The target is an XRE family transcriptional regulator.

Target sequence: MPYSQDIIDKIGETPKSLGNQLGRWAIYHDFSVVRIAKALGVTRQTVYNWFLGKDIFPAYRDRAEWMLKILQSSHNAEDAWRKVCKDLNLEP

Starting nanobody, numbered sequentially along its chain: EVQLVESGGGVVQPGGSLRLSCVASRITSSIWFMAWYRQTPGNQRDWLATIVDEDDTAYADSVKGRFTVSRDNAKNTVYLQMNSLRPEDTALYYCRDGLDRYWGQGTLVTVSS

Folding the sequences together gives this model.
Amino acid sequence: MPYSQDIIDKIGETPKSLGNQLGRWAIYHDFSVVRIAKALGVTRQTVYNWFLGKDIFPAYRDRAEWMLKILQSSHNAEDAWRKVCKDLNLEP
Amino acid sequence: EVQLVESGGGVVQPGGSLRLSCVASRITSSIWFMAWYRQTPGNQRDWLATIVDEDDTAYADSVKGRFTVSRDNAKNTVYLQMNSLRPEDTALYYCRDGLDRYWGQGTLVTVSS
């Protein structure tokens, strides 16, 4: 599901942070918040709050950085999801 | 509608450098993403680099360390600095808008003795 223009605009207006970076790359690949939340073991609302600049607790920082590296090294959303599933031994 | 014009292509010797430019008309978004691709005859376009913010970039392994993408928001321009060029870098280079997925017409780079 594509990101709404309202969310895209809010992310674009938010100062840079790890969470905001993650949001920009998620938009670039059209990679869903649901998949990010599932992969990181957090709620969708937590992911949206990170996109909008809320600090990422230290316990999640390594996971967020890992996700960012996958998005930055992937060709598209499905390529990224395949890598996530391989790394986490998740069923597709 | 986003309009994209690439320039800066030419003929260079191996080991040489070129800087490509992509001028974009950014219509309404507070976000703009740009990417560089290249294409050789008979092949699909290969992704090279993406910029999602001034210091937020990613590169294909084949060009990492040699190519640098950057942008100048005041000029609505994205650059691709290409160093240590090799004959296999010979291709038609395209910029692409990452949101609306429009392509430019391309600029030709030839690396040969």

All structures and binding outcomes here are computational estimates, and none has been measured.

## Design 1

The starting nanobody is the first template. Its CDR3 residue L99 just grazes target I27. What does L99->Y do to binding?

Prediction: The substitution is predicted to impair binding, so L99 stays. The tyrosine hydrogen-bonds to the backbone of target Y3 and rests against I8 and I27, but binder V52 loses its packing and backbone hydrogen bond with target R24. That loss may outweigh the local gain.

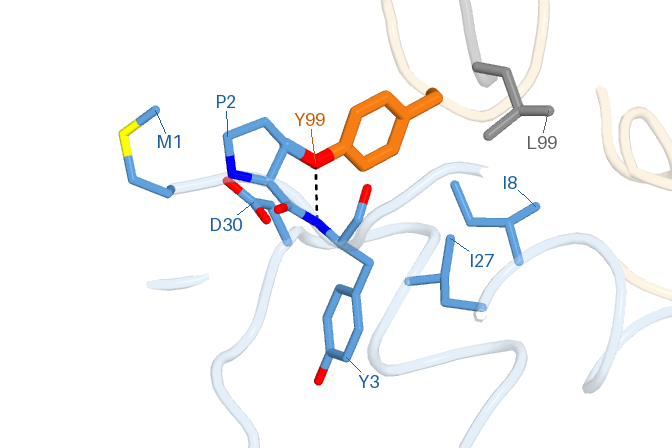
L99->Y, with the old side chain in gray, the new one in orange, and target residues including Y3, I8 and I27 in blue. Each close-up shows one of several predicted models, with close polar atoms joined by dashes; some don't hold up in repeat predictions, and the text doesn't count them.

## Design 2

Binder F33 lies against target R24, I27 and Y28, while binder V52 contacts R24, W25 and Y28. Binder R101 brushes Y28, and M34 has no stable partner. How do F33->I, M34->T, V52->I and R101->K fare together?

Prediction: They are predicted to improve binding, and this design becomes the template. I33 keeps only Y28, and I52 packs as valine does but without its backbone hydrogen bond to R24. Binder T50 also loses target W25. In exchange, binder D53 forms a salt bridge with target R24, binder I31 packs against the same arginine, and framework W47 reaches target H75. The loops may settle into a better fit, though no single substitution can be credited.

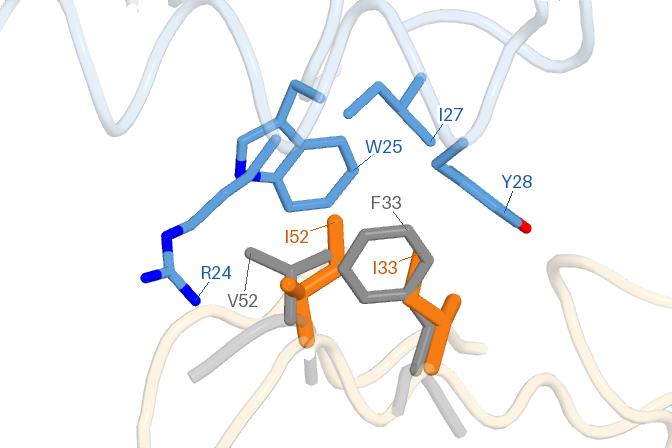
V52->I and F33->I with target R24, W25, I27 and Y28.

## Design 3

In the template, I33 contacts target Y28, and I52 contacts R24, W25 and Y28. Binder L99 skims target I8 and I27, and binder K101 skims Y28. What follows from I33->F, I52->V, L99->I and K101->R?

Prediction: Binding is predicted to be greatly impaired, and the template stands. No reliable bound arrangement emerges, so contacts cannot explain the result. Three substitutions restore starting residues and may undo the fit gained in design 2.

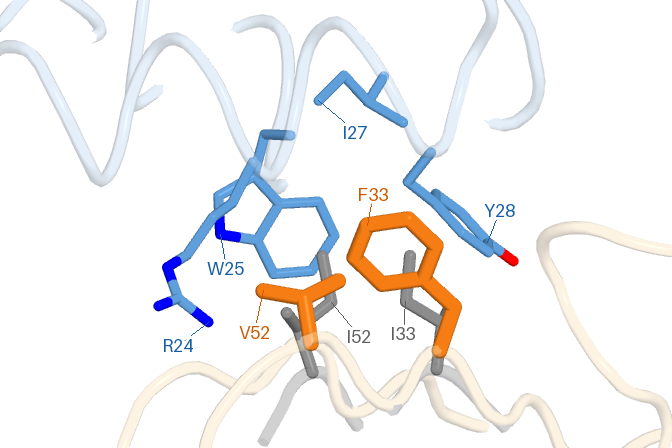
I52->V and I33->F with target R24, W25, I27 and Y28.

## Design 4

Binder S29 lightly touches target Q5 and I8, while binder S30 hydrogen-bonds to the I8 backbone and sits against G12. Target Y28 meets binder I33 and, faintly, G98. What is the effect of S29->N, S30->R, I33->V and G98->S?

Prediction: This set is predicted to impair binding and is dropped. N29 hydrogen-bonds to target Q5, R30 packs against G12 and forms a salt bridge with E13, and V33 and S98 both contact Y28. Losing the bond to the I8 backbone may matter, but the contacts do not clearly explain the decline.

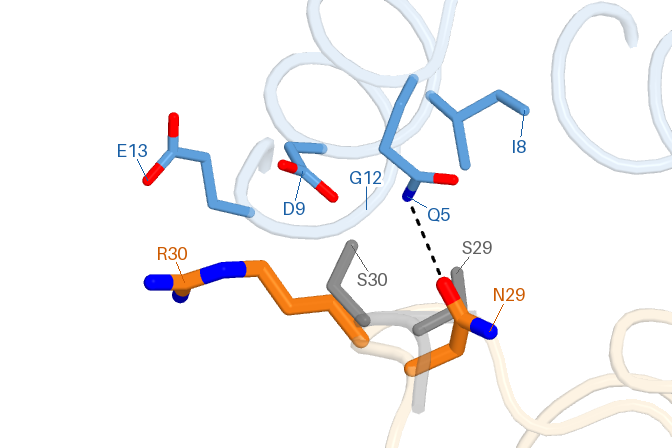
S30->R and S29->N with target Q5, I8, G12 and E13.

## Design 5

Binder I31 rests on target I8, G12 and R24, and binder D56 hydrogen-bonds to Q21, W25 and Q72. In CDR3, G98 grazes target Y28, and L99 grazes I8 and I27. How does binding respond to I31->V, D56->Q, G98->S and L99->Y?

Prediction: A large impairment is predicted, leaving the template unchanged. The complex cannot be modelled with confidence. The longer, neutral glutamine may disrupt the hydrogen bonds at position 56, and L99->Y is already unfavorable alone in design 1.

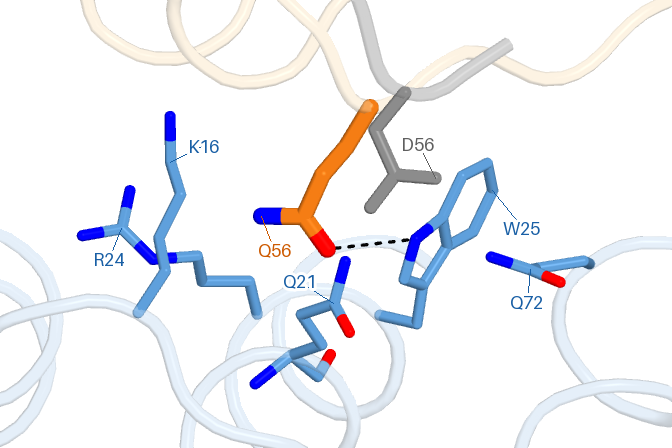
D56->Q with target Q21, W25 and Q72.

## Design 6

Binder G98 makes only glancing contact with target Y28. What happens with G98->R alone?

Prediction: It is predicted to impair binding severely, so G98 stays. No dependable placement of the nanobody is found. There may be no room for a long, charged side chain beside Y28, or CDR3 may need the backbone freedom of glycine.

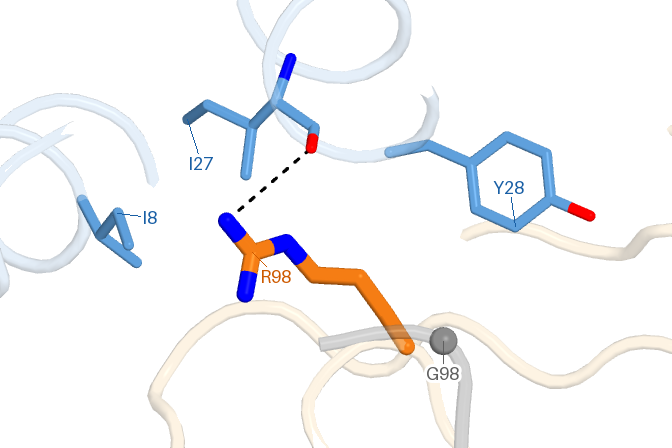
G98->R with target I8, I27 and Y28.

## Design 7

Binder S30 bonds to the backbone of target I8 and contacts G12. Binder S29, L99 and K101 touch the target only lightly, at Q5 and I8, at I8 and I27, and at Y28, respectively. What do S29->R, S30->G, L99->F and K101->S do?

Prediction: Together they are predicted to impair binding strongly, and none is kept. R29 hydrogen-bonds to target Q5 and F99 packs against I8 and I27, but G30 loses the backbone bond and S101 has no lasting contact. As in design 1, an aromatic residue at 99 adds contacts in a poorer design, hinting that bulk there is unhelpful.

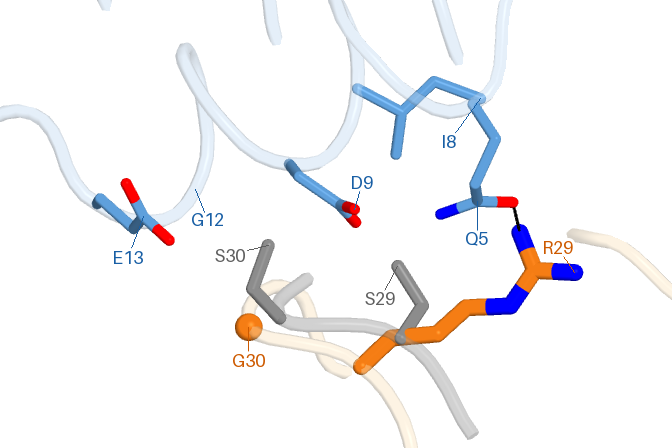
S30->G and S29->R with target Q5, I8 and G12.

## Design 8

Binder I31 contacts target I8, G12 and R24, while its neighbor W32 has no consistent partner. Binder D56 bonds to target Q21, W25 and Q72, and binder G98 brushes Y28. How does a design with I31->F, W32->D, D56->N and G98->S compare?

Prediction: Its predicted binding is greatly impaired, and the template holds. Without a trustworthy model of the complex, the cause is uncertain. Phenylalanine may crowd the target helix at G12, and asparagine replaces one of aspartate's hydrogen-bond acceptors with a donor.

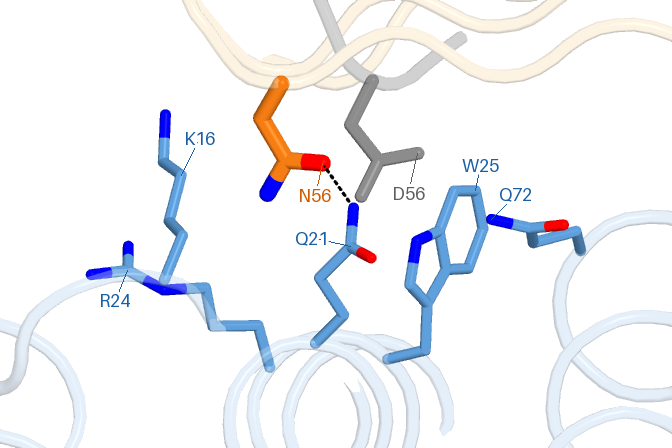
D56->N with target Q21, W25 and Q72.

## Design 9

In CDR2, the methyl group of A58 sits against target W25 and Q72. What comes of A58->G?

Prediction: This substitution is predicted to improve binding greatly and gives the new template. G58 itself hardly reaches either residue, but binder T50 regains target W25, and framework W47 adds target S73 and S74. Removing the methyl probably lets the surrounding surface sit closer to the target.

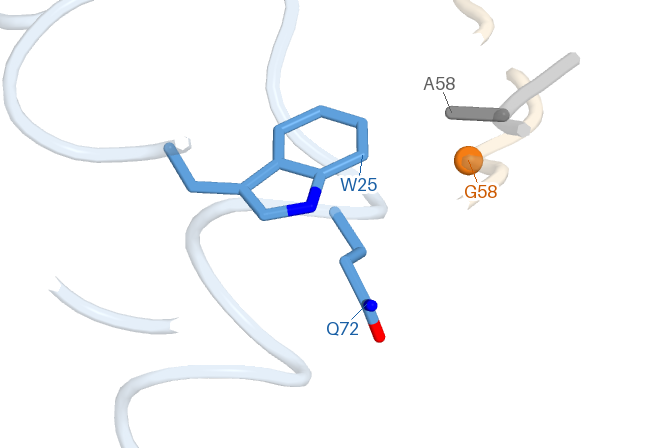
A58->G with target W25 and Q72.

## Design 10

Binder W32 and D100 make no persistent target contact, and L99 only skims target I27. What is expected from W32->R, L99->I and D100->T?

Prediction: The trio is predicted to improve binding and is carried into the template. R32 and T100 still lack stable partners, and I99 still skims I27, but binder K101 gains a hydrogen bond to the backbone of target Y28. The benefit may be indirect, through loop shape or charge.

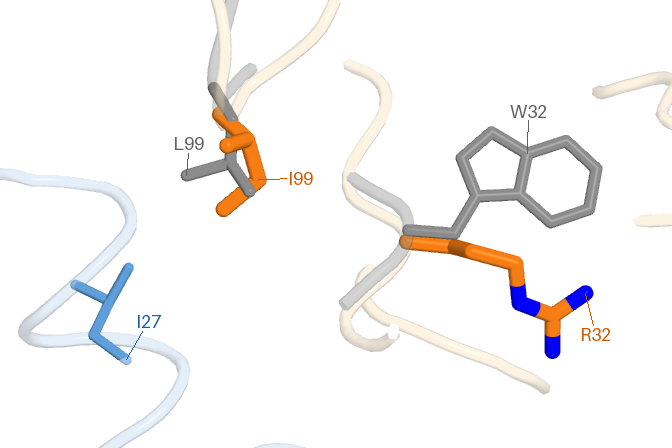
L99->I and W32->R with target I27.

## Design 11

Binder S29 brushes target I8, and binder I31 contacts G12 and R24. In CDR2, D53 pairs with target R24, and D56 bonds to Q21, W25 and Q72. Where do S29->G, I31->T, D53->N and D56->N lead?

Prediction: They are predicted to impair binding sharply and are discarded. No convincing complex emerges. Neutralizing both aspartates would remove the salt bridge and alter the hydrogen bonds, a plausible cause, though the more polar T31 could contribute too.

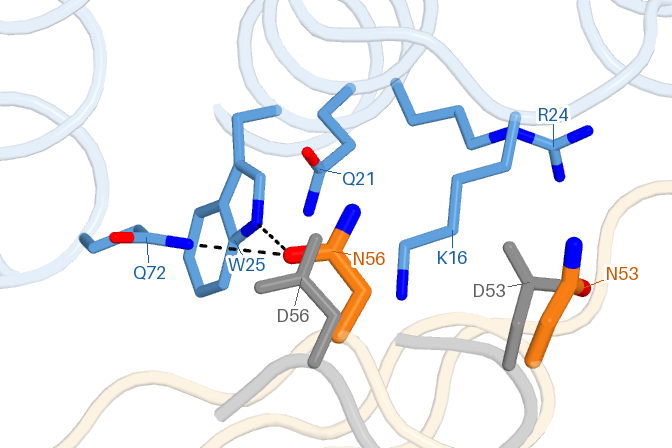
D56->N and D53->N with target Q21, R24, W25 and Q72.

## Design 12

In the current template, S30 simply rests against target G12. Does S30->Q alter binding?

Prediction: Binding is predicted to stay about the same, and the template keeps S30. Glutamine trades the G12 contact for a hydrogen bond to the backbone of target E13, apparently an even exchange.

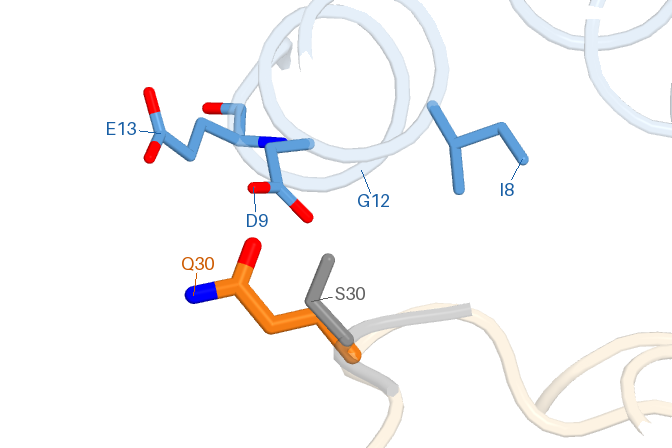
S30->Q with target I8, D9, G12 and E13.

## Design 13

Target Y28 contacts binder I33, lightly meets A35 and hydrogen-bonds to T50, which packs against both it and target W25. Binder I99 grazes target I27. What results from I33->R, A35->N, T50->N and I99->V?

Prediction: The combination is predicted to impair binding heavily, so the template remains. The nanobody's position on the target is unresolved. Three larger or more polar side chains around Y28 may spoil the packing against its ring, but their effects cannot be separated.

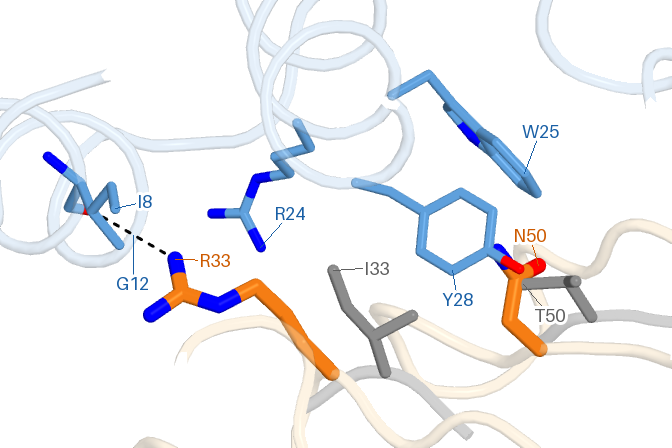
T50->N and I33->R with target R24, W25 and Y28.

## Design 14

Binder I33 lies against target Y28. How does I33->V fare on its own?

Prediction: Little change in binding is predicted, and I33 is retained. Valine still contacts Y28, and binder I52 now reaches that residue too, perhaps making up for the missing carbon. This suggests that the decline in design 4 comes from its other substitutions, although the template there differs.

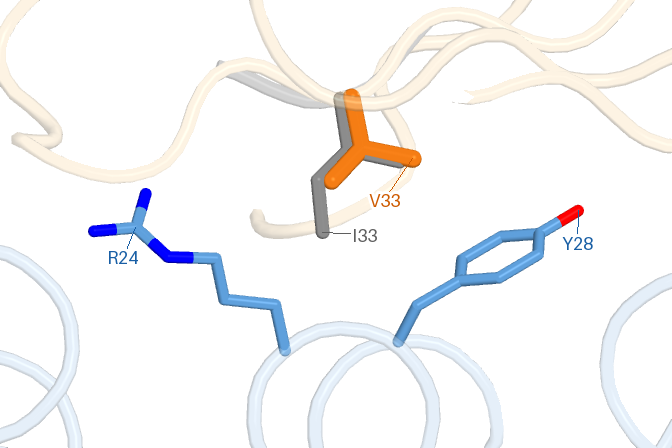
I33->V with target R24 and Y28.

## Design 15

Binder S30 contacts target G12, binder I33 contacts Y28, and binder I52 lies against R24 and W25. What do S30->M, I33->M and I52->R bring?

Prediction: Greatly impaired binding is predicted, and the design is set aside. The model is too uncertain to show new contacts. Arginine at 52 would put a positive charge beside target R24, so repulsion is one possible cause.

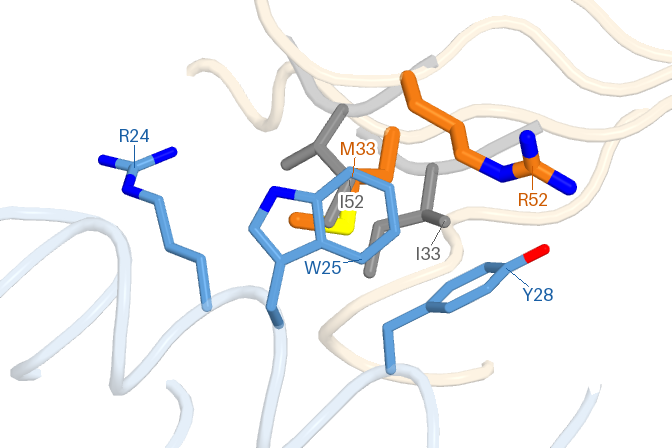
I52->R and I33->M with target R24, W25 and Y28.

## Design 16

In CDR1, I31 packs against target G12 and R24. What is the consequence of I31->G?

Prediction: It is predicted to impair binding greatly, so I31 stays. Glycine holds neither contact. Binder W47 gains a hydrogen bond to target Y28, and binder D55 a salt bridge with target K16, but these apparently cannot replace the isoleucine's nonpolar packing.

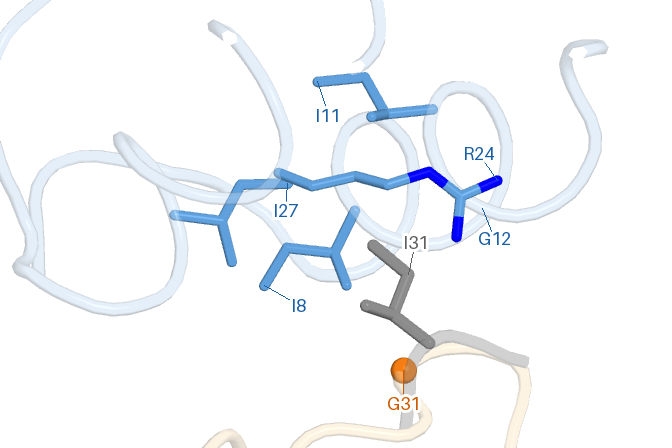
I31->G with target I8, G12 and R24.

## The resulting nanobody

The best design overall is design 10, which is predicted to bind far better than the starting nanobody and has a confidently modelled interface. It carries W32->R, F33->I, M34->T, V52->I, A58->G, L99->I, D100->T and R101->K.

Final sequence: EVQLVESGGGVVQPGGSLRLSCVASRITSSIRITAWYRQTPGNQRDWLATIIDEDDTGYADSVKGRFTVSRDNAKNTVYLQMNSLRPEDTALYYCRDGITKYWGQGTLVTVSS

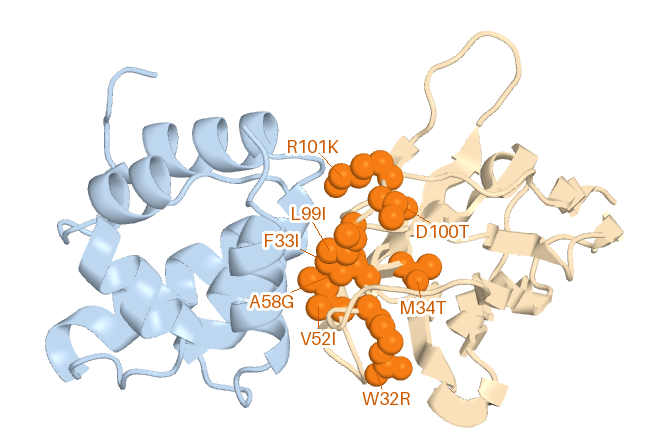
The whole final complex, with the target in pale blue, the binder in pale orange and the side chains that differ from the start as orange spheres.

The predictions favor a binder that fits closely around the target helix bearing Q21, R24, W25 and Y28. Branched nonpolar side chains supply much of the packing: binder I31 against target G12 and R24, isoleucine or valine at 33 against Y28, and I52 against R24 and W25. Of these, I31 has the clearest support from a single substitution.

Short polar side chains in CDR2 complete the core. T50 hydrogen-bonds to target Y28, D53 pairs with R24, and D56 bonds to Q21, W25 and Q72, although these three binder positions are only varied alongside others. Glycine is favored at 58, apparently letting framework W47 lie along target S73, S74 and H75. In CDR3, K101 adds a bond to the backbone of target Y28, while in CDR1 position 30 accepts serine or glutamine.

The predictions argue against removing the side chain at binder position 31, or placing arginine at 98 or an aromatic ring at 99. Less certainly, they disfavor neutralizing D53 and D56 or putting arginine at 33 or 52. Overall, they favor preserving the fit around target R24, W25 and Y28 over adding contacts at the rim.